The target was a transposase zinc-binding domain-containing protein from Pirellulaceae.

Target sequence: MNVPTASLAAASDAMQQLNQQLNHLQRSIRQAIEAYLHSMVGQSFGTVAENQQFVRSVQALLESHGLRVRCPECGHPAILRCSRSRGSVGGVFVFDHYIQGRRTFHGGGSTLPKVSVIAKPARRSASAAS

Starting antibody Fv, numbered sequentially along each chain: VH: QVQLQESGPGLVKPSETLSLTCTVSGFNLSYYYWHWVRQAPGKGLEWLGVINSLGDTAYNTPFTSRLTISVDTSKNQFSLKLSSVTAADTAVYYCARDDFGGFDHWGQGTLVTVSS VL: EIVLTQSPDFQSVTPKEKVTITCRASQSVESLLHWYQQKPDQSPKLLIKHATTLESGIPSRFSGSGSGTDFTLTINSLEAEDAATYYCQQGFLSPFTFGQGTKLEIK

Backbone model:
Amino acid sequence: MNVPTASLAAASDAMQQLNQQLNHLQRSIRQAIEAYLHSMVGQSFGTVAENQQFVRSVQALLESHGLRVRCPECGHPAILRCSRSRGSVGGVFVFDHYIQGRRTFHGGGSTLPKVSVIAKPARRSASAAS
Amino acid sequence: QVQLQESGPGLVKPSETLSLTCTVSGFNLSYYYWHWVRQAPGKGLEWLGVINSLGDTAYNTPFTSRLTISVDTSKNQFSLKLSSVTAADTAVYYCARDDFGGFDHWGQGTLVTVSS
Amino acid sequence: EIVLTQSPDFQSVTPKEKVTITCRASQSVESLLHWYQQKPDQSPKLLIKHATTLESGIPSRFSGSGSGTDFTLTINSLEAEDAATYYCQQGFLSPFTFGQGTKLEIK
Repeated sequence: MNVPTASLAAASDAMQQLNQQLNHLQRSIRQAIEAYLHSMVGQSFGTVAENQQFVRSVQALLESHGLRVRCPECGHPAILRCSRSRGSVGGVFVFDHYIQGRRTFHGGGSTLPKVSVIAKPARRSASAAS
Repeated sequence: QVQLQESGPGLVKPSETLSLTCTVSGFNLSYYYWHWVRQAPGKGLEWLGVINSLGDTAYNTPFTSRLTISVDTSKNQFSLKLSSVTAADTAVYYCARDDFGGFDHWGQGTLVTVSS
Repeated sequence: EIVLTQSPDFQSVTPKEKVTITCRASQSVESLLHWYQQKPDQSPKLLIKHATTLESGIPSRFSGSGSGTDFTLTINSLEAEDAATYYCQQGFLSPFTFGQGTKLEIK
């Protein structure tokens, strides 16, 4: 009785199934993070310092999973920041990004905005603007 | 608390690559924009380029073919490589942190001399 | 490229007097203009960001004004330690640029 030789087709099918499982896990991670961030919409921790600490922690969480904030106004990847502002003791939340070489700030609400996340893009050169 | 420190060779031969590293202590890199600025002896400040935690870079026009800025978050460092240097590249090189537009922290600067 | 032109290039000033330094941009930079002080053999120090916002720890005798293309740094009562070179810098459009500098001396 000959022992069956594993076929290339069977090995390739198993690798394709593994890749599908990994893609599902990545989507599930993104969805869990978005659900958490959605639960925080409308909040402020009361001071600029606390709000800044929170958005730094969000940035660190996203980075560890290969994710970026997606700006709701333009769809570009952004850093969610909290900045001091007259008229708001907790500061304002902004989406900080470059668009075609221009430093651009979107948002400006006094409480945490609704955000979505996107996969971290490949590193781009400065001359890739158009 | 927050400190930036440039390091690298102080002397580079013409046509070679100038390579500098900025080491940041007191916080991690991933939230801010990070710049390189230089100043030739007796001259004004010249912006070289920027990198952010999103992987975006921008370079000053004369340097687009020669300059590479990179980040290593595991070492909390960002780096500059400037290829094909000449005597015109002799300068003090500064790294700087950009927090919402202003360069609020600067390294002490390191003099790089390009000479045979 | 946005060119920033400072005026004057050099000024010798008596202590306690008001000093005004201007920065003109070749096109609008909105409010994204910043001011730095640099003393000999030192790194630049941020004074004013976003045209008007005084950085923490900077004396209140420093103030900034303007928007668009015309900006001003004012030192209301000059102190001896204010002798330095002052730079404006735009952070609006890459490539980001500095003015040529204004050197202040004390008489």

All structures and outcomes described here were predicted by computation, and none was measured in an experiment.

## Design 1: light F92L

Light Phe92, which lay against target Arg102 and shared a backbone hydrogen bond with Arg103, was changed to leucine. The edit was predicted to improve binding over the start, and this design became the running best. Leu92 kept both interactions, suggesting that the ring was unnecessary. Heavy Ser53 gained a hydrogen bond to target Glu63, but the local contacts did not explain the improvement.

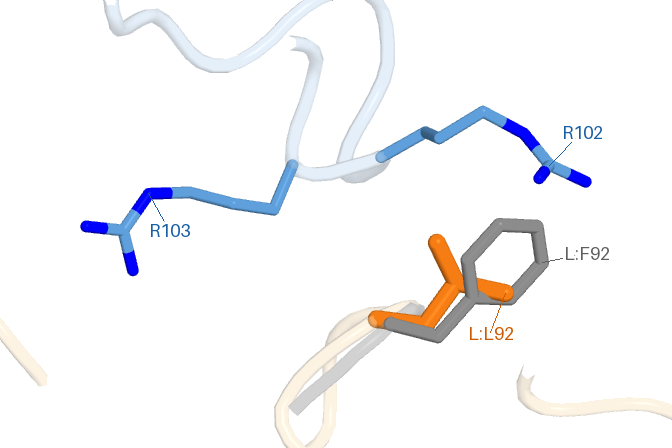
Light F92L is shown with the old side chain in gray, the new one in orange, and target Arg102 and Arg103 in blue. Only one of the repeated predictions is pictured each time, with dashes for its possible hydrogen bonds; some don't hold up in repeat predictions, and the text doesn't count them.

## Design 2: heavy G101E

Glutamate replaced heavy Gly101, a CDR-H3 residue that grazed target Arg103. This was predicted to destabilize the complex and was not kept. Glu101 only brushed target Ser83, the pose shifted, and heavy Ser53 and Leu54 lost their contacts with target Glu63. The loop probably could not accommodate the side chain without moving the antibody.

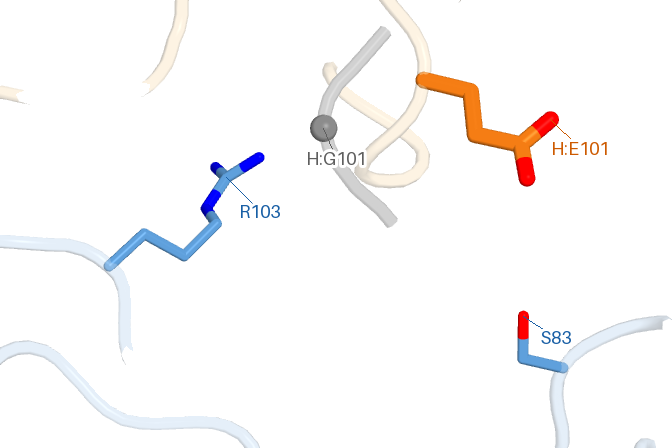
Heavy G101E is shown with target Ser83 and Arg103.

## Design 3: heavy Y31G and N52D

Heavy Y31G and N52D were made together. Tyr31 had rested against target Val55, Arg56 and Arg81 and hydrogen-bonded to the Cys82 backbone, while Asn52 had no steady partner. The pair was predicted to improve binding, and both edits were carried forward. Gly31 retained a backbone hydrogen bond to target Arg81, and Asp52 just reached target Arg68. Reduced crowding or an acid near a basic patch may have helped, but this comparison could not separate them.

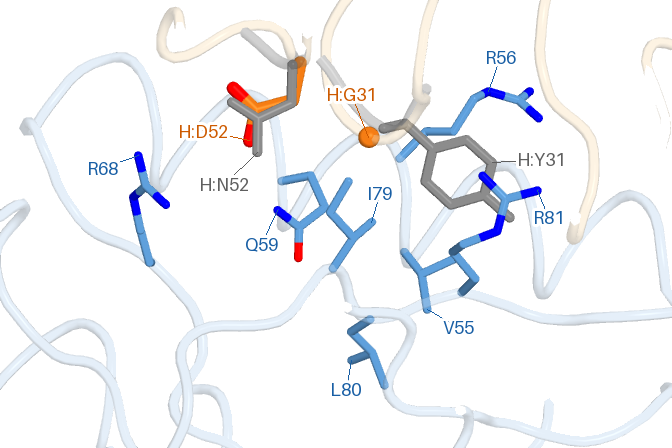
Heavy Y31G and N52D are shown with target residues including Val55, Arg56, Arg68 and Arg81.

## Design 4: heavy D56E

Heavy Asp56, salt-bridged to target Arg68 and Arg123, was lengthened to glutamate. Predicted to stabilize the complex, the edit joined the running best. Glu56 bridged to target Lys120 and Arg124 instead, heavy Asp52 also paired with Lys120, and the heavy Gly31 backbone bonded to target Glu63. The longer reach probably let the CDR-H2 acids fit this basic patch better.

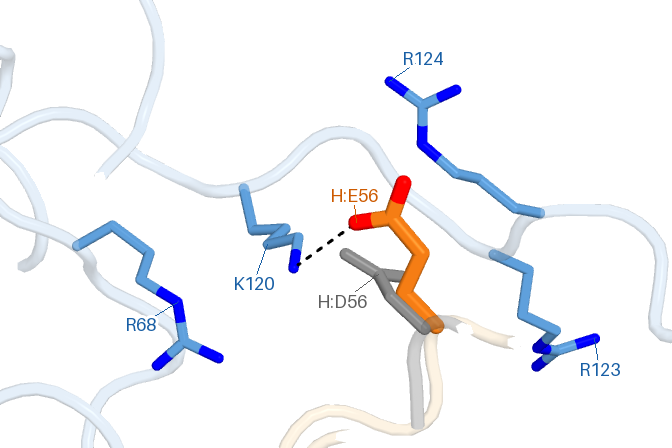
Heavy D56E is shown with target Arg68, Lys120, Arg123 and Arg124.

## Design 5: heavy D98L

Leucine replaced heavy Asp98, which formed a salt bridge with target Arg103. Binding was predicted to be severely impaired, so aspartate stayed. The antibody could not be placed reliably on the target, leaving no new contacts to interpret. Loss of the charge partner for Arg103 was a plausible cause.

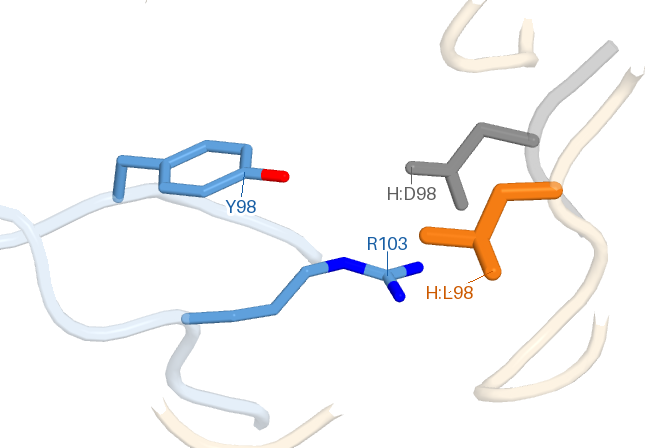
Heavy D98L is shown with target Tyr98 and Arg103.

## Design 6: light F96Y

Light F96Y added a hydroxyl to a ring that lay against target Tyr98. Predicted binding was essentially unchanged, and the edit was not adopted. Tyr96 kept that contact and added a hydrogen bond to the same residue. The bond may only have repaid the cost of taking the hydroxyl out of water.

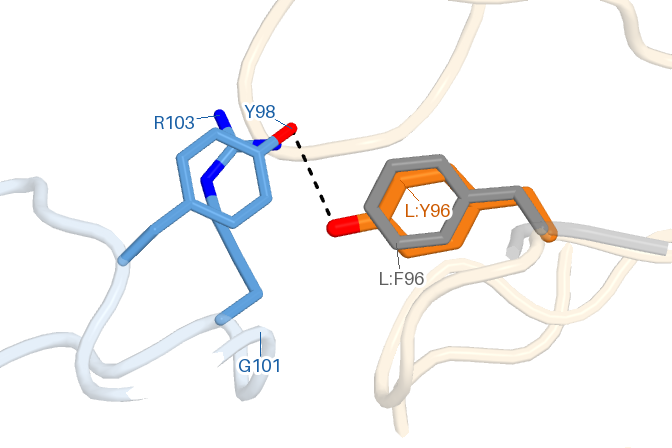
Light F96Y is shown with target Tyr98, Gly101 and Arg103.

## Design 7: heavy G101E and light E30D

Heavy G101E was combined with light E30D. Gly101 had grazed target Arg103, and Glu30 had formed a salt bridge with target Arg102. The combination was predicted to destabilize the complex greatly and was dropped. In a shifted pose, Glu101 merely skimmed target Arg81 and Ser83, Asp30 hardly reached Arg102, and heavy Asp52 lost its bridge to target Lys120. Either the added bulk or the shorter acid could have contributed.

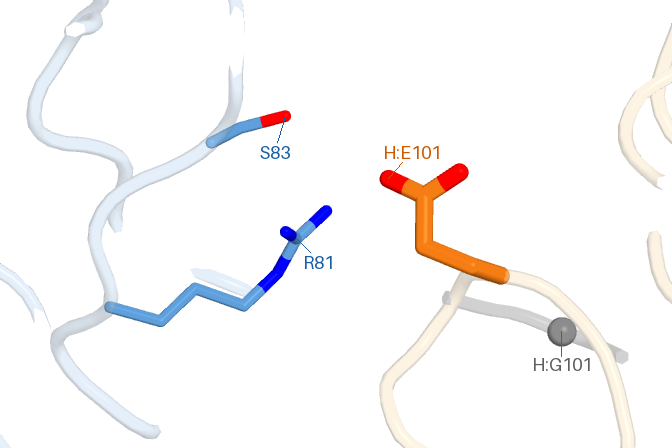
Heavy G101E is shown with target Arg81 and Ser83, with the old binder superimposed on the new pose.

## Design 8: heavy G31Y

Tyrosine was restored in place of heavy Gly31, whose backbone bonded to target Glu63 and Arg81. The reversal was predicted to impair binding, and glycine was retained. Tyr31 contacted target Val55, Arg56, Ile79 and Arg81, but the Glu63 bond disappeared, as did the bridge from heavy Asp52 to target Lys120. This single edit indicated that glycine itself mattered, perhaps by letting the neighboring loop settle against the target.

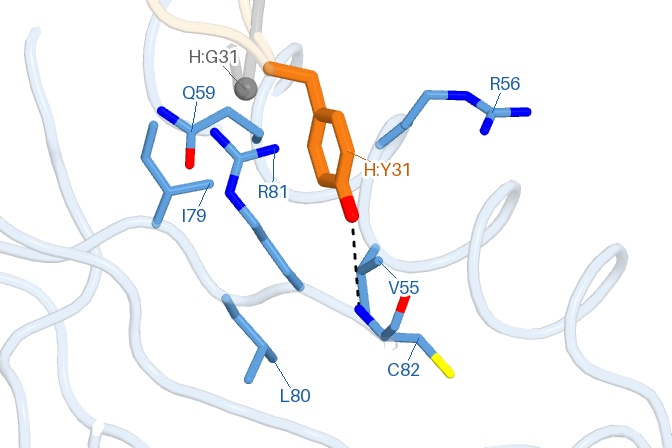
Heavy G31Y is shown with target residues including Val55, Arg56, Ile79, Arg81 and Cys82.

## Design 9: heavy G31N and light E30D

Heavy G31N and light E30D altered, respectively, the glycine bonded to target Glu63 and Arg81 and the acid paired with target Arg102. Together they were predicted to impair binding sharply, and neither was kept. Asn31 leaned on target Arg56 and Gln59 but lost the Glu63 bond, and heavy Asp52 parted from target Lys120. Asp30 held its salt bridge, which pointed toward position 31 as the cause without isolating it.

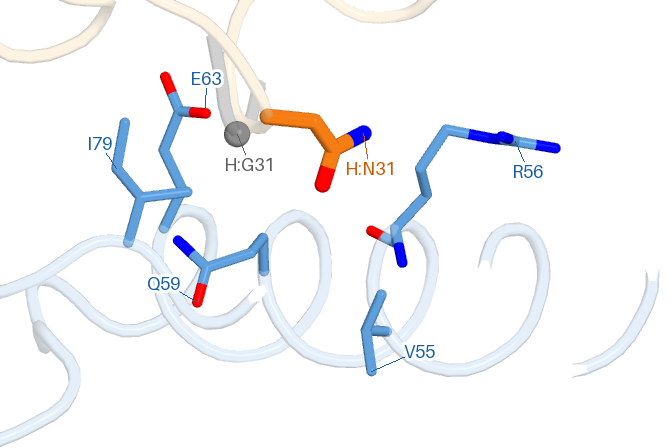
Heavy G31N is shown with target residues including Arg56, Gln59 and Glu63.

## Design 10: heavy F100W

Heavy Phe100, nestled among target Arg81, Ser83, Val94 and Phe105, was enlarged to tryptophan. The edit was predicted to destabilize the complex and was set aside. Trp100 hydrogen-bonded to Ser83 and still met Phe105, but no longer lay against Arg81 or Val94. The larger ring apparently fitted this site less well.

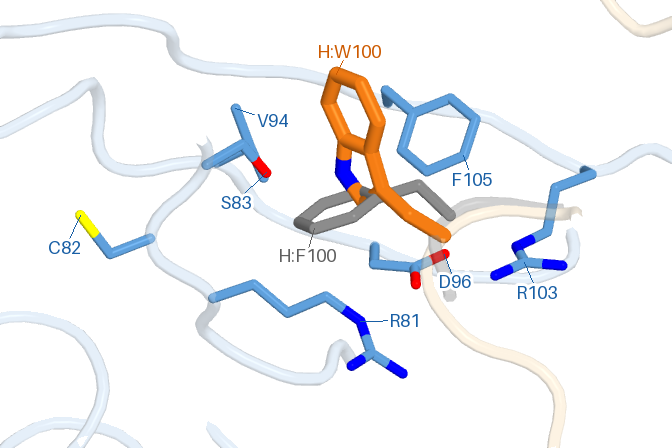
Heavy F100W is shown with target residues including Arg81, Ser83, Val94 and Phe105.

## Design 11: heavy L54D

Aspartate replaced heavy Leu54, which touched target Glu63, Gly66, Arg68 and Lys120. A large impairment of binding was predicted, so leucine remained. Asp54 formed salt bridges with Arg68 and Lys120 but sat close to the like-charged Glu63, which lost its hydrogen bonds to heavy Ser30 and Gly31. Repulsion and reduced nonpolar contact probably outweighed the new bridges.

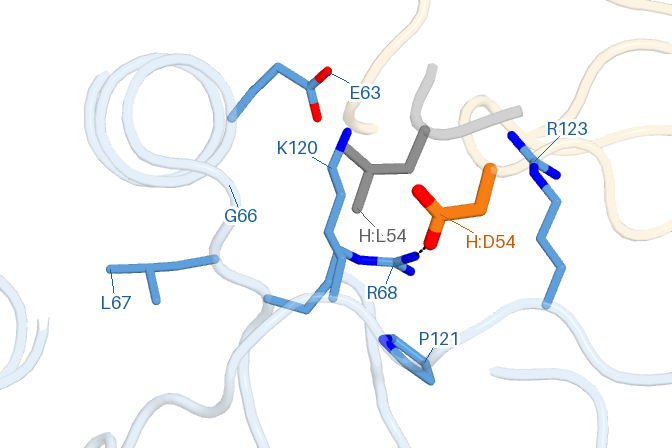
Heavy L54D is shown with target residues including Glu63, Gly66, Arg68 and Lys120.

## Design 12: light S56R and S94T

Light S56R was paired with light S94T. Ser56 had no regular target contact, whereas Ser94 touched target Gly101 and shared a backbone hydrogen bond with it. The complex was predicted to be about as stable as before, and the running best stood. Thr94 preserved the bond and met target Tyr98, while Arg56 lay against target Arg84 despite their like charges. The effects may have been small or may have cancelled.

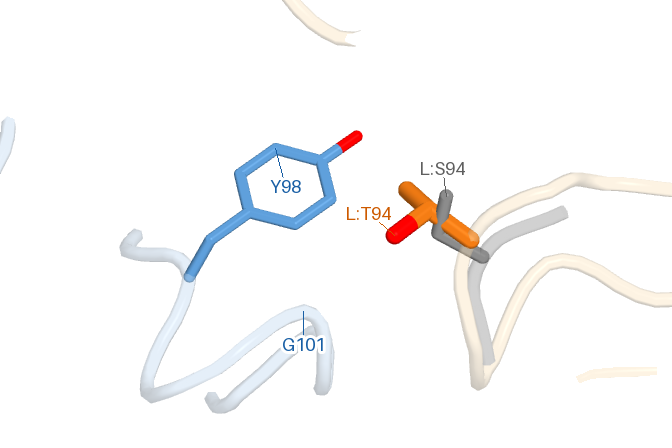
Light S94T is shown with target Tyr98 and Gly101.

## Design 13: heavy Y59H

Histidine replaced heavy Tyr59, which lay along target Ala126 and Ser127 and hydrogen-bonded to the Ala126 backbone. The edit made little difference to predicted binding and was not carried forward. His59 had no lasting contact, suggesting that the tyrosine's hold on the target's C-terminal tail contributed little.

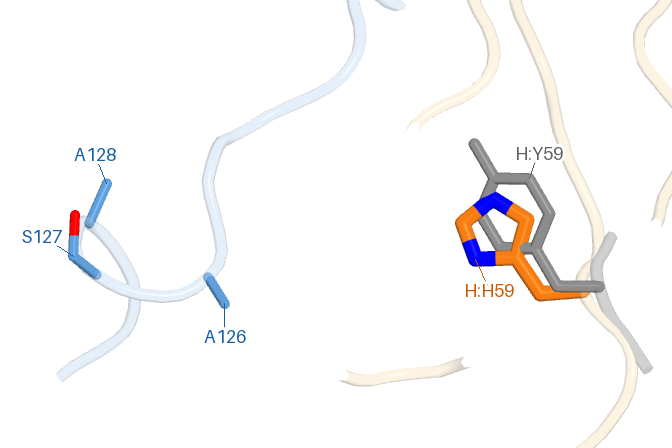
Heavy Y59H is shown with target Ala126, Ser127 and Ala128.

## Design 14: heavy G31T

Heavy Gly31, with its backbone bonds to target Glu63 and Arg81, was changed to threonine. This was predicted to destabilize the complex severely and was rejected. Thr31 pressed against target Arg56 and Gln59, and both it and heavy Ser30 lost their hydrogen bonds to Glu63. As with tyrosine and asparagine, a side chain here seemed to disturb the loop's fit against the target helix.

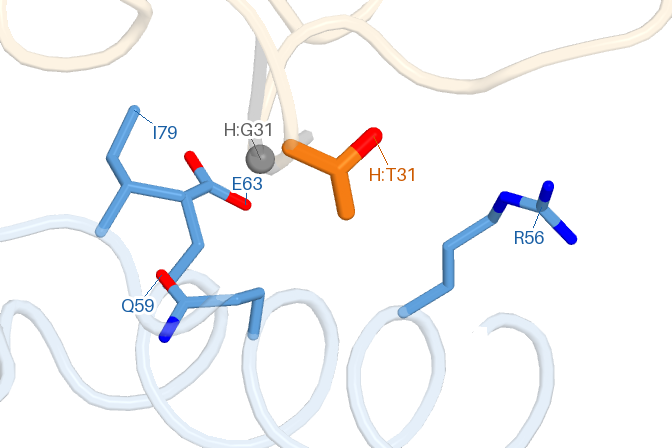
Heavy G31T is shown with target Arg56, Gln59, Glu63 and Ile79.

## Design 15: light T53R

Arginine replaced light Thr53, which had no consistent contact with the target. Binding was predicted to stay much the same, and threonine was kept. Arg53 made only glancing contact with target Ser83 and Arg84, so it was probably too peripheral to matter.

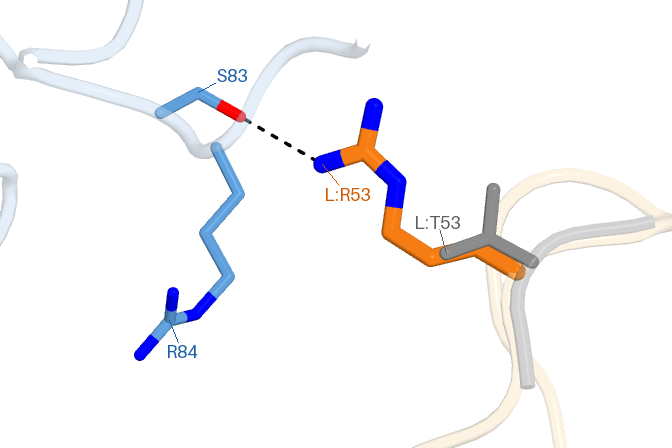
Light T53R is shown with target Ser83 and Arg84.

## Design 16: heavy D98Y and light L93N

Heavy D98Y and light L93N replaced, respectively, the acid paired with target Arg103 and a leucine resting on target Arg102. The edits were predicted to impair binding greatly and were discarded. No dependable model of the complex emerged. The resemblance to heavy D98L suggested that the lost salt bridge was responsible, although light L93N was never tested alone.

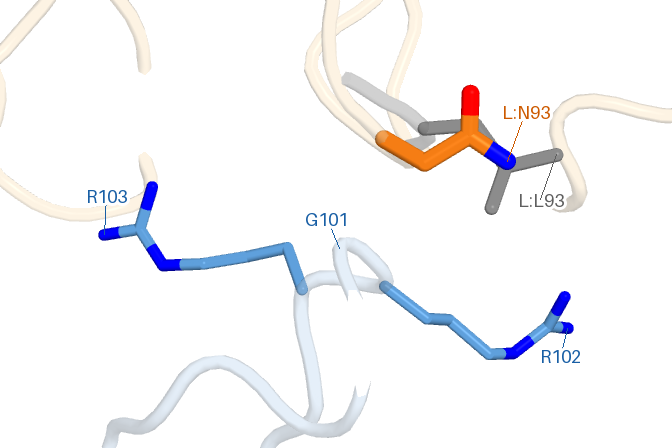
Light L93N is shown with target Gly101, Arg102 and Arg103, with the variant superimposed on the earlier design's pose.

## Resulting design and interface preferences

Design 4 was the best overall. It carried light F92L and heavy Y31G, N52D and D56E, and was predicted to bind far better than the start, with a confidently modelled interface.

Its sequence: VH: QVQLQESGPGLVKPSETLSLTCTVSGFNLSGYYWHWVRQAPGKGLEWLGVIDSLGETAYNTPFTSRLTISVDTSKNQFSLKLSSVTAADTAVYYCARDDFGGFDHWGQGTLVTVSS VL: EIVLTQSPDFQSVTPKEKVTITCRASQSVESLLHWYQQKPDQSPKLLIKHATTLESGIPSRFSGSGSGTDFTLTINSLEAEDAATYYCQQGLLSPFTFGQGTKLEIK

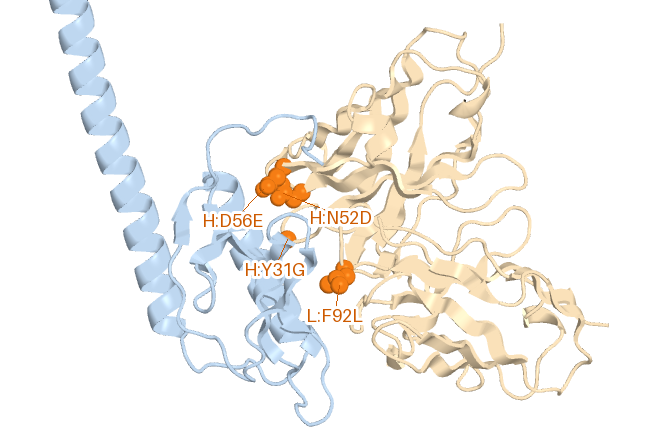
The whole final complex is shown with the target in pale blue, the binder in pale orange, and side chains that differ from the start as orange spheres.

The predictions favored well-placed acids against this largely basic surface. Heavy Asp52 and Glu56 engaged the patch formed by target Arg68, Lys120 and Arg124. Heavy Asp98, heavy Asp99 and light Glu30 paired with target Arg103, Arg81 and Arg102, respectively, and both designs lacking Asp98 fared very poorly.

Fit appeared to count for more than size. The models preferred glycine at heavy 31, leucine over aspartate at heavy 54, phenylalanine over tryptophan at heavy 100, and leucine over phenylalanine at light 92, whose backbone, like that of light Ser94, bonded to the target's backbone. Heavy 59 and light 53, 56, 94 and 96 tolerated the edits tried without benefit. The predictions argued against adding a side chain at heavy 31, placing glutamate at heavy 101, removing the charge at heavy 98, or bringing an acid close to target Glu63.